Engineer: The target is a bacterial BolA family transcriptional regulator, with this sequence: MMATPATVAQLIRDAFECESVEVEDLTGTQNHYGVTVVSAAFQGKSAVERHQMVYRALGELMKEEVHALTINPKLP

The starting minibinder is: GNPNILVAPLTRKRGRPEHIKLYVILEDKKREETHGFGAEVEVEDGIIRFLFIDIPEDFRYLIDEIKESIEEFVYKLLQ

Backbone model:
């Protein structure tokens, strides 16, 4: 699977229920992404835990394709 | 205050040198954001060589602290 904003958003939506997911390729190089995620699944989670939920959703992409994430995790 | 710094492993390939891919998470409380980025190191004879740290520009002022956190994590990993 190649890293694109669409595939990153799809992986996040597949991992946990999201009200919305917005993904931007911050550098145009398909390896640095800004992600805004609105999800009730973040309830009771720290900012670091929310980050980990997102990067775990990306799985193998984080090992090879995605080098950096900026995450703005929000509650509905 | 300075952001919290967390280091976690992504991959570890044993050998000489040992190759370790890491993930660093910085919490930016002011912007209510977290910033995660990759780093790669080689380790040989207890010496860590930084190959790559993909640090966001806004956090370059923390490079020494990030390197120290990576070193602490790697040495604990090697024990």
């Amino acid at each position: 699977m190649m890293a694109t904003p669409a595939t990153v958003a799809q992986l996040i939506r597949d991992a946990f229920e999201c009200e919305s997911v917005e993904v931007e390729d911050l550098t145009g190089t398909q390896n640095h992404y800004g992600v805004t995620v609105v999800s009730a699944a973040f309830q009771g989670k720290s900012a670091v835990e929310r980050h980990q939920m997102v990067y775990r959703a990306l799985g193998e992409l984080m090992k090879e394709e995605v080098h950096a994430l900026t995450i703005n995790p929000k509650l509905p | 205050g300075n952001p919290n710094i967390l280091v976690a492993p992504l991959t570890r390939k044993r050998g000489r040198p040992e190759h370790i891919k890491l993930y660093v998470i910085l919490e930016d409380k002011k912007r209510e954001e977290t910033h995660g980025f990759g780093a790669e190191v080689e380790v040989e004879d207890g010496i860590i060589r930084f190959l790559f740290i993909d640090i966001p520009e806004d956090f370059r002022y923390l490079i020494d602290e990030i390197k120290e956190s990576i070193e602490e994590f790697v040495y604990k990993l090697l024990q």

Analyst: All the structures here, and every verdict on whether a change helps, harms or preserves binding, are computed rather than measured.

Engineer: Binder T34, on strand 3, rests against target A47 and H51, hydrogen-bonds to H51 and pairs its backbone with I71. What does T34I do?

Analyst: It ranks far worse, so the starting design remains the baseline. No reliable bound arrangement emerges, leaving no new contacts to read. Isoleucine lacks threonine's hydroxyl and is bulkier, so it probably forfeits the bond to target H51 and may crowd the paired strands.

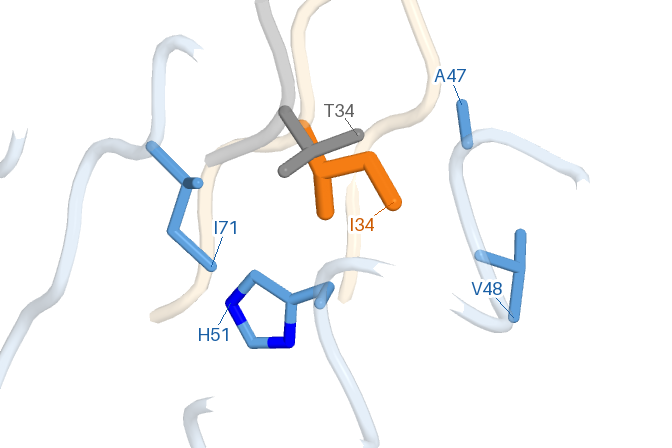
Binder T34I beside target A47, V48, H51 and I71, with the old side chain gray, the new one orange and target residues blue. Only one of the repeated predictions is pictured each time, with dashes for its possible hydrogen bonds; the description keeps to bonds found in a majority of the models.

Engineer: On the same strand, binder G36 makes a backbone hydrogen bond with target L69. How does G36R fare?

Analyst: Far worse than the baseline, and it is set aside. Again the binder cannot be placed with confidence. Glycine has no side chain, and a long, charged arginine may simply find no room where the two backbones meet.

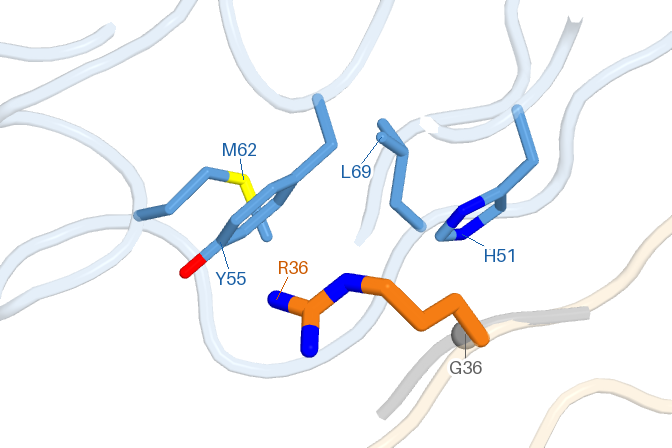
Binder G36R with target H51, Y55, M62 and L69.

Engineer: Binder Y23, on strand 2, hydrogen-bonds to target H51 and lies against H51, Y55 and M62. What about Y23W?

Analyst: That design ranks far better and becomes the baseline. Tryptophan keeps the hydrogen bond to target H51 and the contacts with Y55 and M62. It no longer packs against H51, but reaches H67, A68 and L69. Its larger ring system likely fills this mostly nonpolar patch more completely, while its ring NH can stand in for tyrosine's hydroxyl.

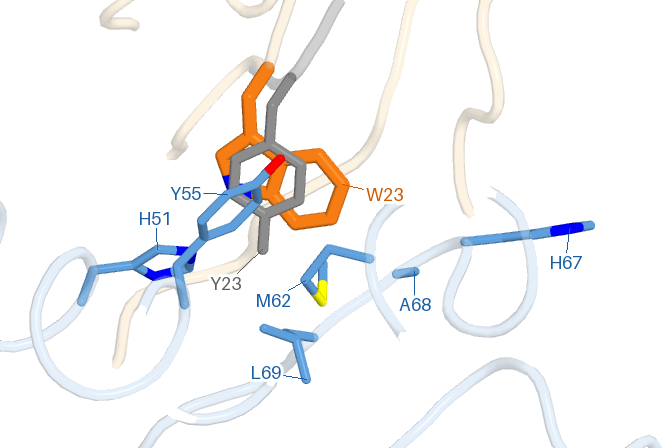
Binder Y23W among target H51, Y55, M62, H67, A68 and L69.

Engineer: Back at binder T34, which touches target A47 and bonds to H51 and the I71 backbone, what happens with T34S?

Analyst: The ranking is far worse, so threonine stays. The binder shifts, and serine only grazes target A47, H51, I71, N72 and P73. Binder W23 loses its bond to target H51 and its contacts with M62 and H67, though it gains I71, and binder I25 picks up target A47 and V48. Together with isoleucine, this suggests the site needs both a hydroxyl and threonine's compact, branched shape.

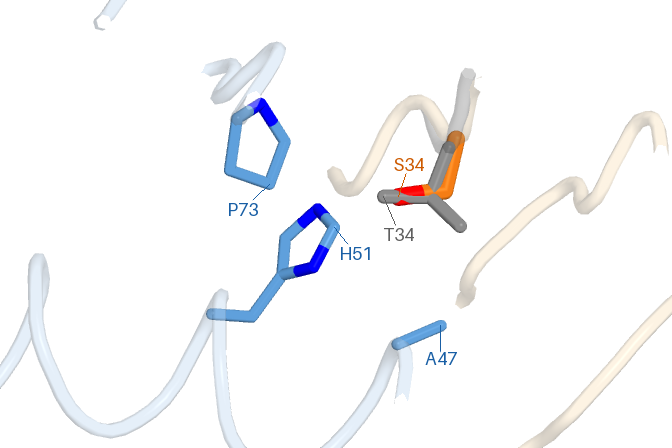
Binder T34S near target A47, H51 and P73, with the old binder superimposed on the new pose.

Engineer: Binder H35, also on strand 3, leans on target T70 and hydrogen-bonds to it. How does H35Q compare?

Analyst: It ranks far worse and is dropped. Glutamine still touches target T70, and binder I25 gains a contact with target V48, but the hydrogen bond to T70 is gone. The rigid histidine ring probably positions its polar atom better than a flexible amide can.

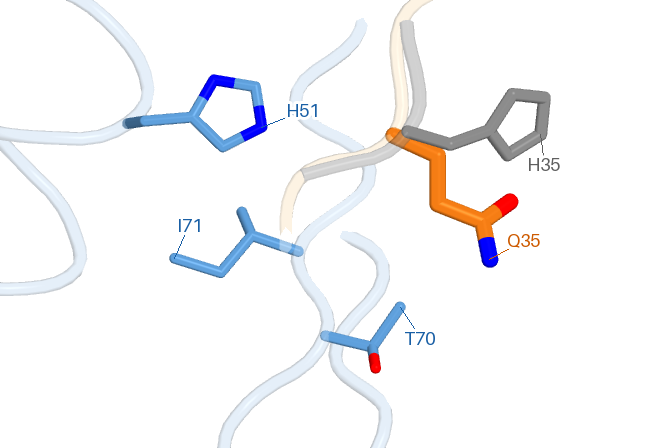
Binder H35Q near target H51, T70 and I71, with the old binder overlaid on the new pose.

Engineer: Binder D54 sits in a loop against target H67. What comes of D54P?

Analyst: The ranking is about the same, and the baseline stands. Proline makes no lasting contact with the target, which suggests that the aspartate's touch on H67 contributes little.

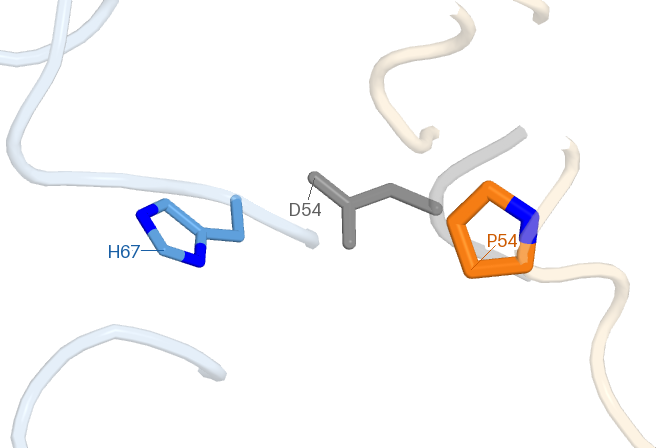
Binder D54P with target H67.

Engineer: Another binder loop residue, E32, only brushes target I71, N72 and P73. Where does E32W land?

Analyst: It ranks worse, so glutamate is retained. Tryptophan settles against target A47, and that added contact does not explain the decline. One possibility is that this peripheral loop suits a charged, water-loving residue better than a large ring.

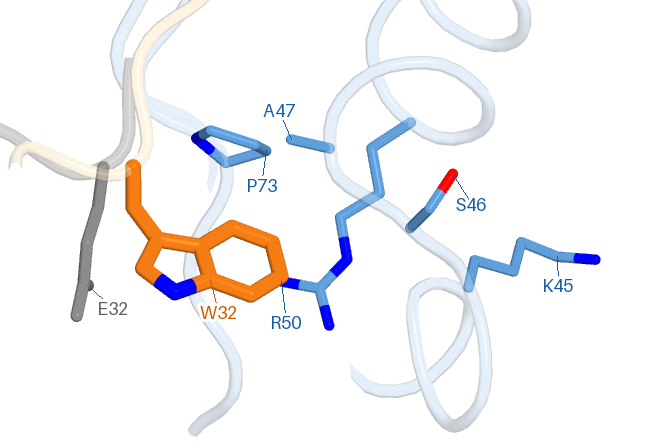
Binder E32W alongside target K45, S46, A47, R50 and P73.

Engineer: Binder A8, on strand 1, has no consistent contact with the target. What is the effect of A8D?

Analyst: This one ranks better, and D8 joins W23 in the baseline. Aspartate hydrogen-bonds to target Q52 and Y55 and rests against Y55. Elsewhere, binder T11 regains the contact with target K63 seen in the starting design, and binder K21 bonds to the K63 backbone. The short carboxylate probably helps by accepting hydrogen bonds from the target's helix, which alanine's methyl cannot do.

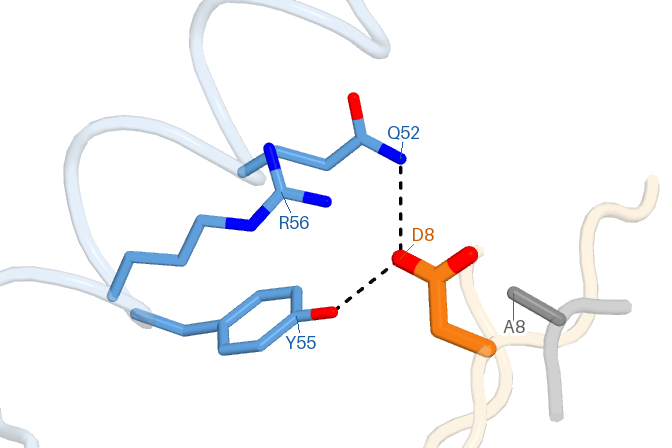
Binder A8D with target Q52, Y55 and R56.

Engineer: Binder T11, on strand 1, lies against target K63. Does T11R change anything?

Analyst: It ranks about level with the baseline and is not adopted. Arginine only skims target K63, perhaps because both are positively charged, and loosening that contact appears to cost little.

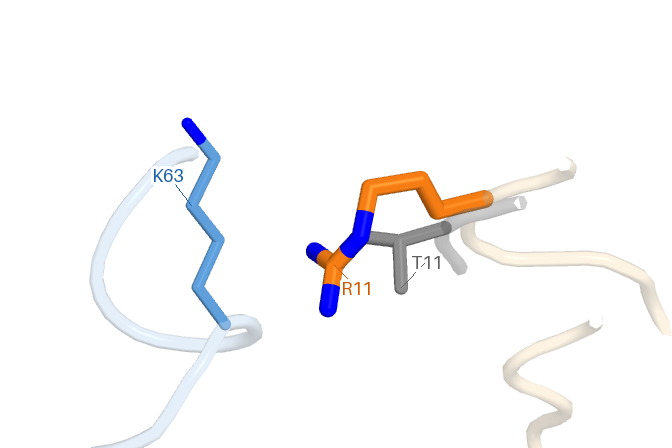
Binder T11R beside target K63.

Engineer: And T11I, replacing the same binder threonine that touches target K63?

Analyst: Again there is essentially no change, so T11 stays. Isoleucine preserves the contact with target K63. With polar, charged and nonpolar side chains ranking alike, this position seems permissive.

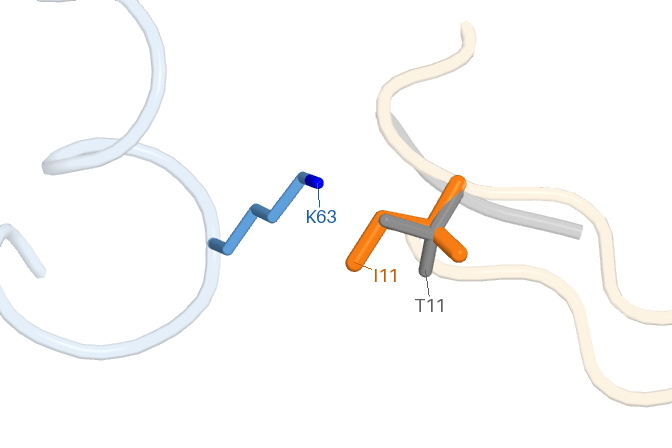
Binder T11I beside target K63.

Engineer: Binder G36 meets the target through its backbone bond with L69. How does G36S do?

Analyst: The design ranks far worse, and glycine stays. Serine keeps the backbone bond, and both touches and hydrogen-bonds to target H51, but binder W23 loses its own bond to H51. Serine may be competing for that histidine or nudging it aside. Given the arginine result too, the likely lesson is that this spot has little room for any side chain.

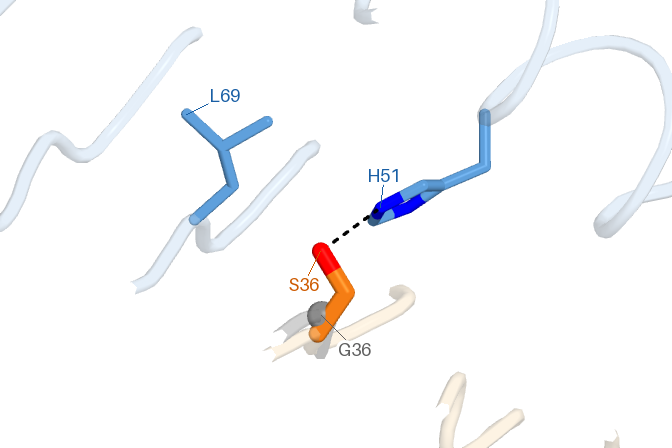
Binder G36S with target H51 and L69.

Engineer: Farther along strand 3, binder G38 pairs its backbone with target H67. What about G38T?

Analyst: It ranks much the same, leaving the baseline as it is. Threonine holds the backbone bond and adds packing against target H67, while binder D8 forms a salt bridge with target R56. There seems to be room for a side chain here, though the extra contacts bring no evident benefit.

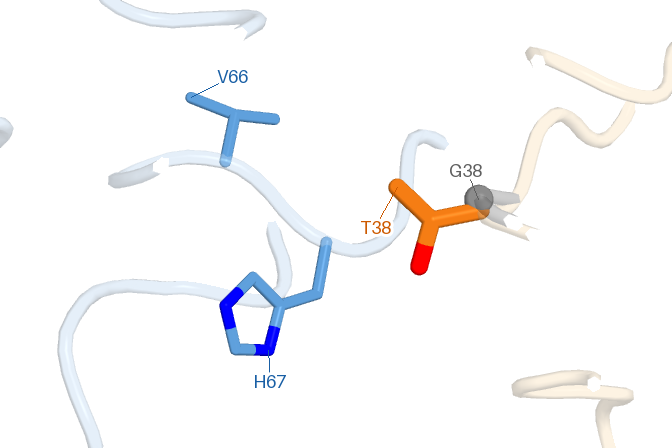
Binder G38T next to target V66 and H67.

Engineer: Binder W23 bonds to target H51 and contacts Y55, M62, H67, A68 and L69. What does the replacement W23Q give?

Analyst: A far worse ranking, so tryptophan is kept. Glutamine still hydrogen-bonds to target H51 but packs only against Y55. Binder D8 also loses its bond and packing with target Y55, and binder T11 leaves target K63. Tyrosine, tryptophan and glutamine all make the H51 bond, so broad aromatic coverage is probably what sets tryptophan apart.

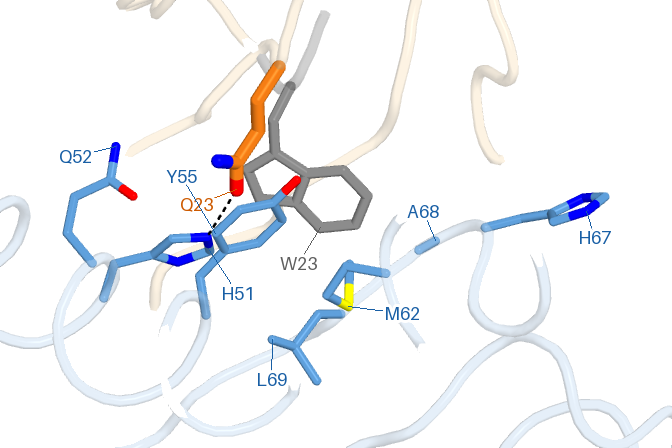
Binder W23Q among target H51, Q52, Y55, M62, H67, A68 and L69.

Engineer: Binder F52, on strand 4, makes no persistent contact with the target. How does F52R turn out?

Analyst: It ranks better and enters the baseline alongside D8 and W23. Arginine has no stable target contact either, and the only gain is binder E27 touching target V48. The contacts do not really explain this result; an indirect effect on the binder's fold or surface charge is possible.

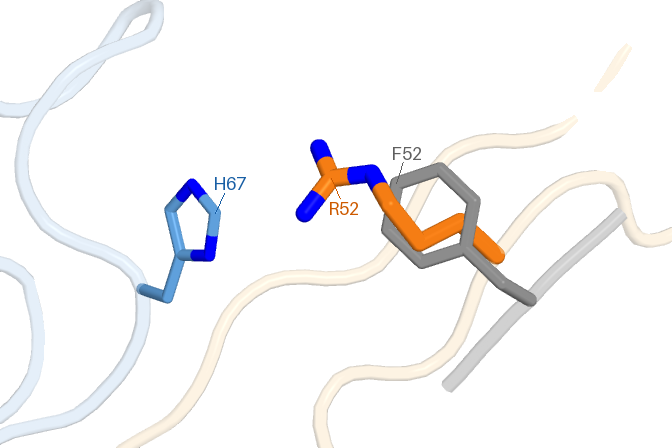
Binder F52R with target H67.

Engineer: Binder I25, on strand 2, sits against target H51. What follows from I25H?

Analyst: That replacement ranks far worse and is discarded. Histidine touches target H51 and also Y55, so lost contacts are not the explanation. A polar ring may be costly to bury here, or may fit beside H51 less well than a branched hydrocarbon.

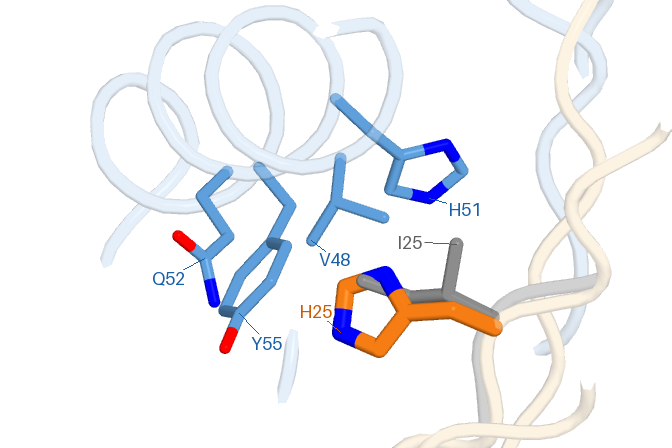
Binder I25H near target V48, H51, Q52 and Y55.

Engineer: Returning to binder G38 and its backbone bond with target H67, how does G38P rank?

Analyst: Far worse, so the baseline holds. Proline touches target H67, but the backbone bond disappears. Binder E27, F37 and D54 lose their respective contacts with target V48, A68 and H67, while binder I25 gains V48. Proline has no backbone NH to donate and restricts the chain's shape. Since threonine keeps the bond and is tolerated, disrupted strand pairing is the likely cause.

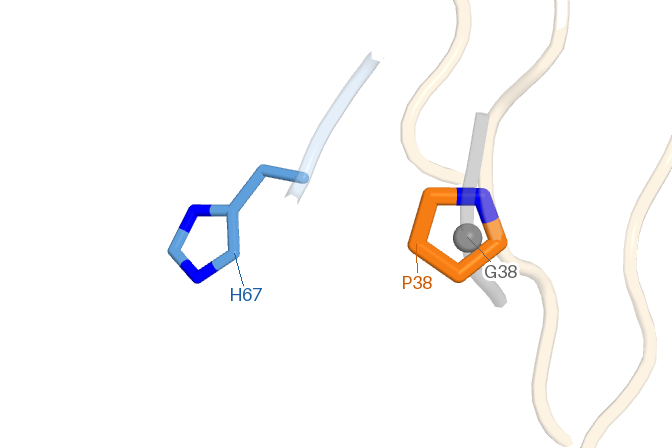
Binder G38P beside target H67.

Engineer: Which design is best overall?

Analyst: The one carrying A8D, Y23W and F52R. It ranks far better than the start, and its interface is predicted with confidence. Its sequence is: GNPNILVDPLTRKRGRPEHIKLWVILEDKKREETHGFGAEVEVEDGIIRFLRIDIPEDFRYLIDEIKESIEEFVYKLLQ

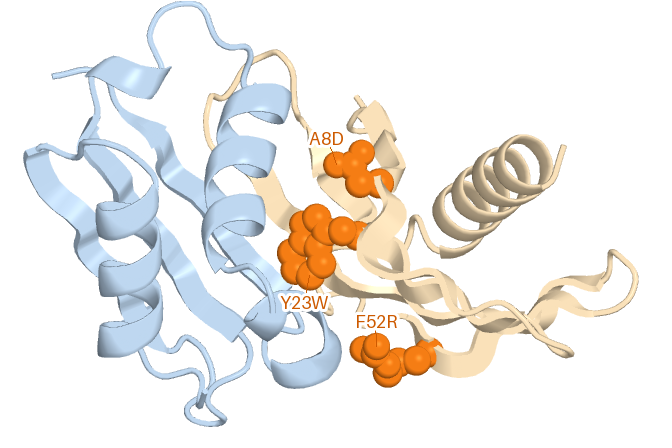
The whole final complex, with the target pale blue, the binder pale orange and the side chains that differ from the start as orange spheres.

Engineer: So what does this target want from a binder?

Analyst: The predictions favor a strand that pairs with the target's backbone, joining binder positions 34, 36 and 38 to target I71, L69 and H67. Along it, they prefer threonine at 34 for target A47 and H51, histidine at 35 for target T70, and glycine at 36. Position 38 accepts glycine or threonine.

Beside that strand, they favor tryptophan at binder 23, bonding to target H51 while covering Y55, M62 and H67 through L69. Nonpolar isoleucine at binder 25 suits target H51, and aspartate at binder 8 engages target Q52 and Y55. Arginine is preferred to phenylalanine at binder 52 for unclear reasons, while binder 11 and 54 tolerate the replacements tried.

The changes to avoid in the binder, because they lower predicted binding, are isoleucine or serine at 34, glutamine at 23 or 35, a side chain at 36, proline at 38, histidine at 25 and tryptophan at 32. An added contact is not enough by itself: the favored designs keep the backbone pairing and the fit around target H51 intact.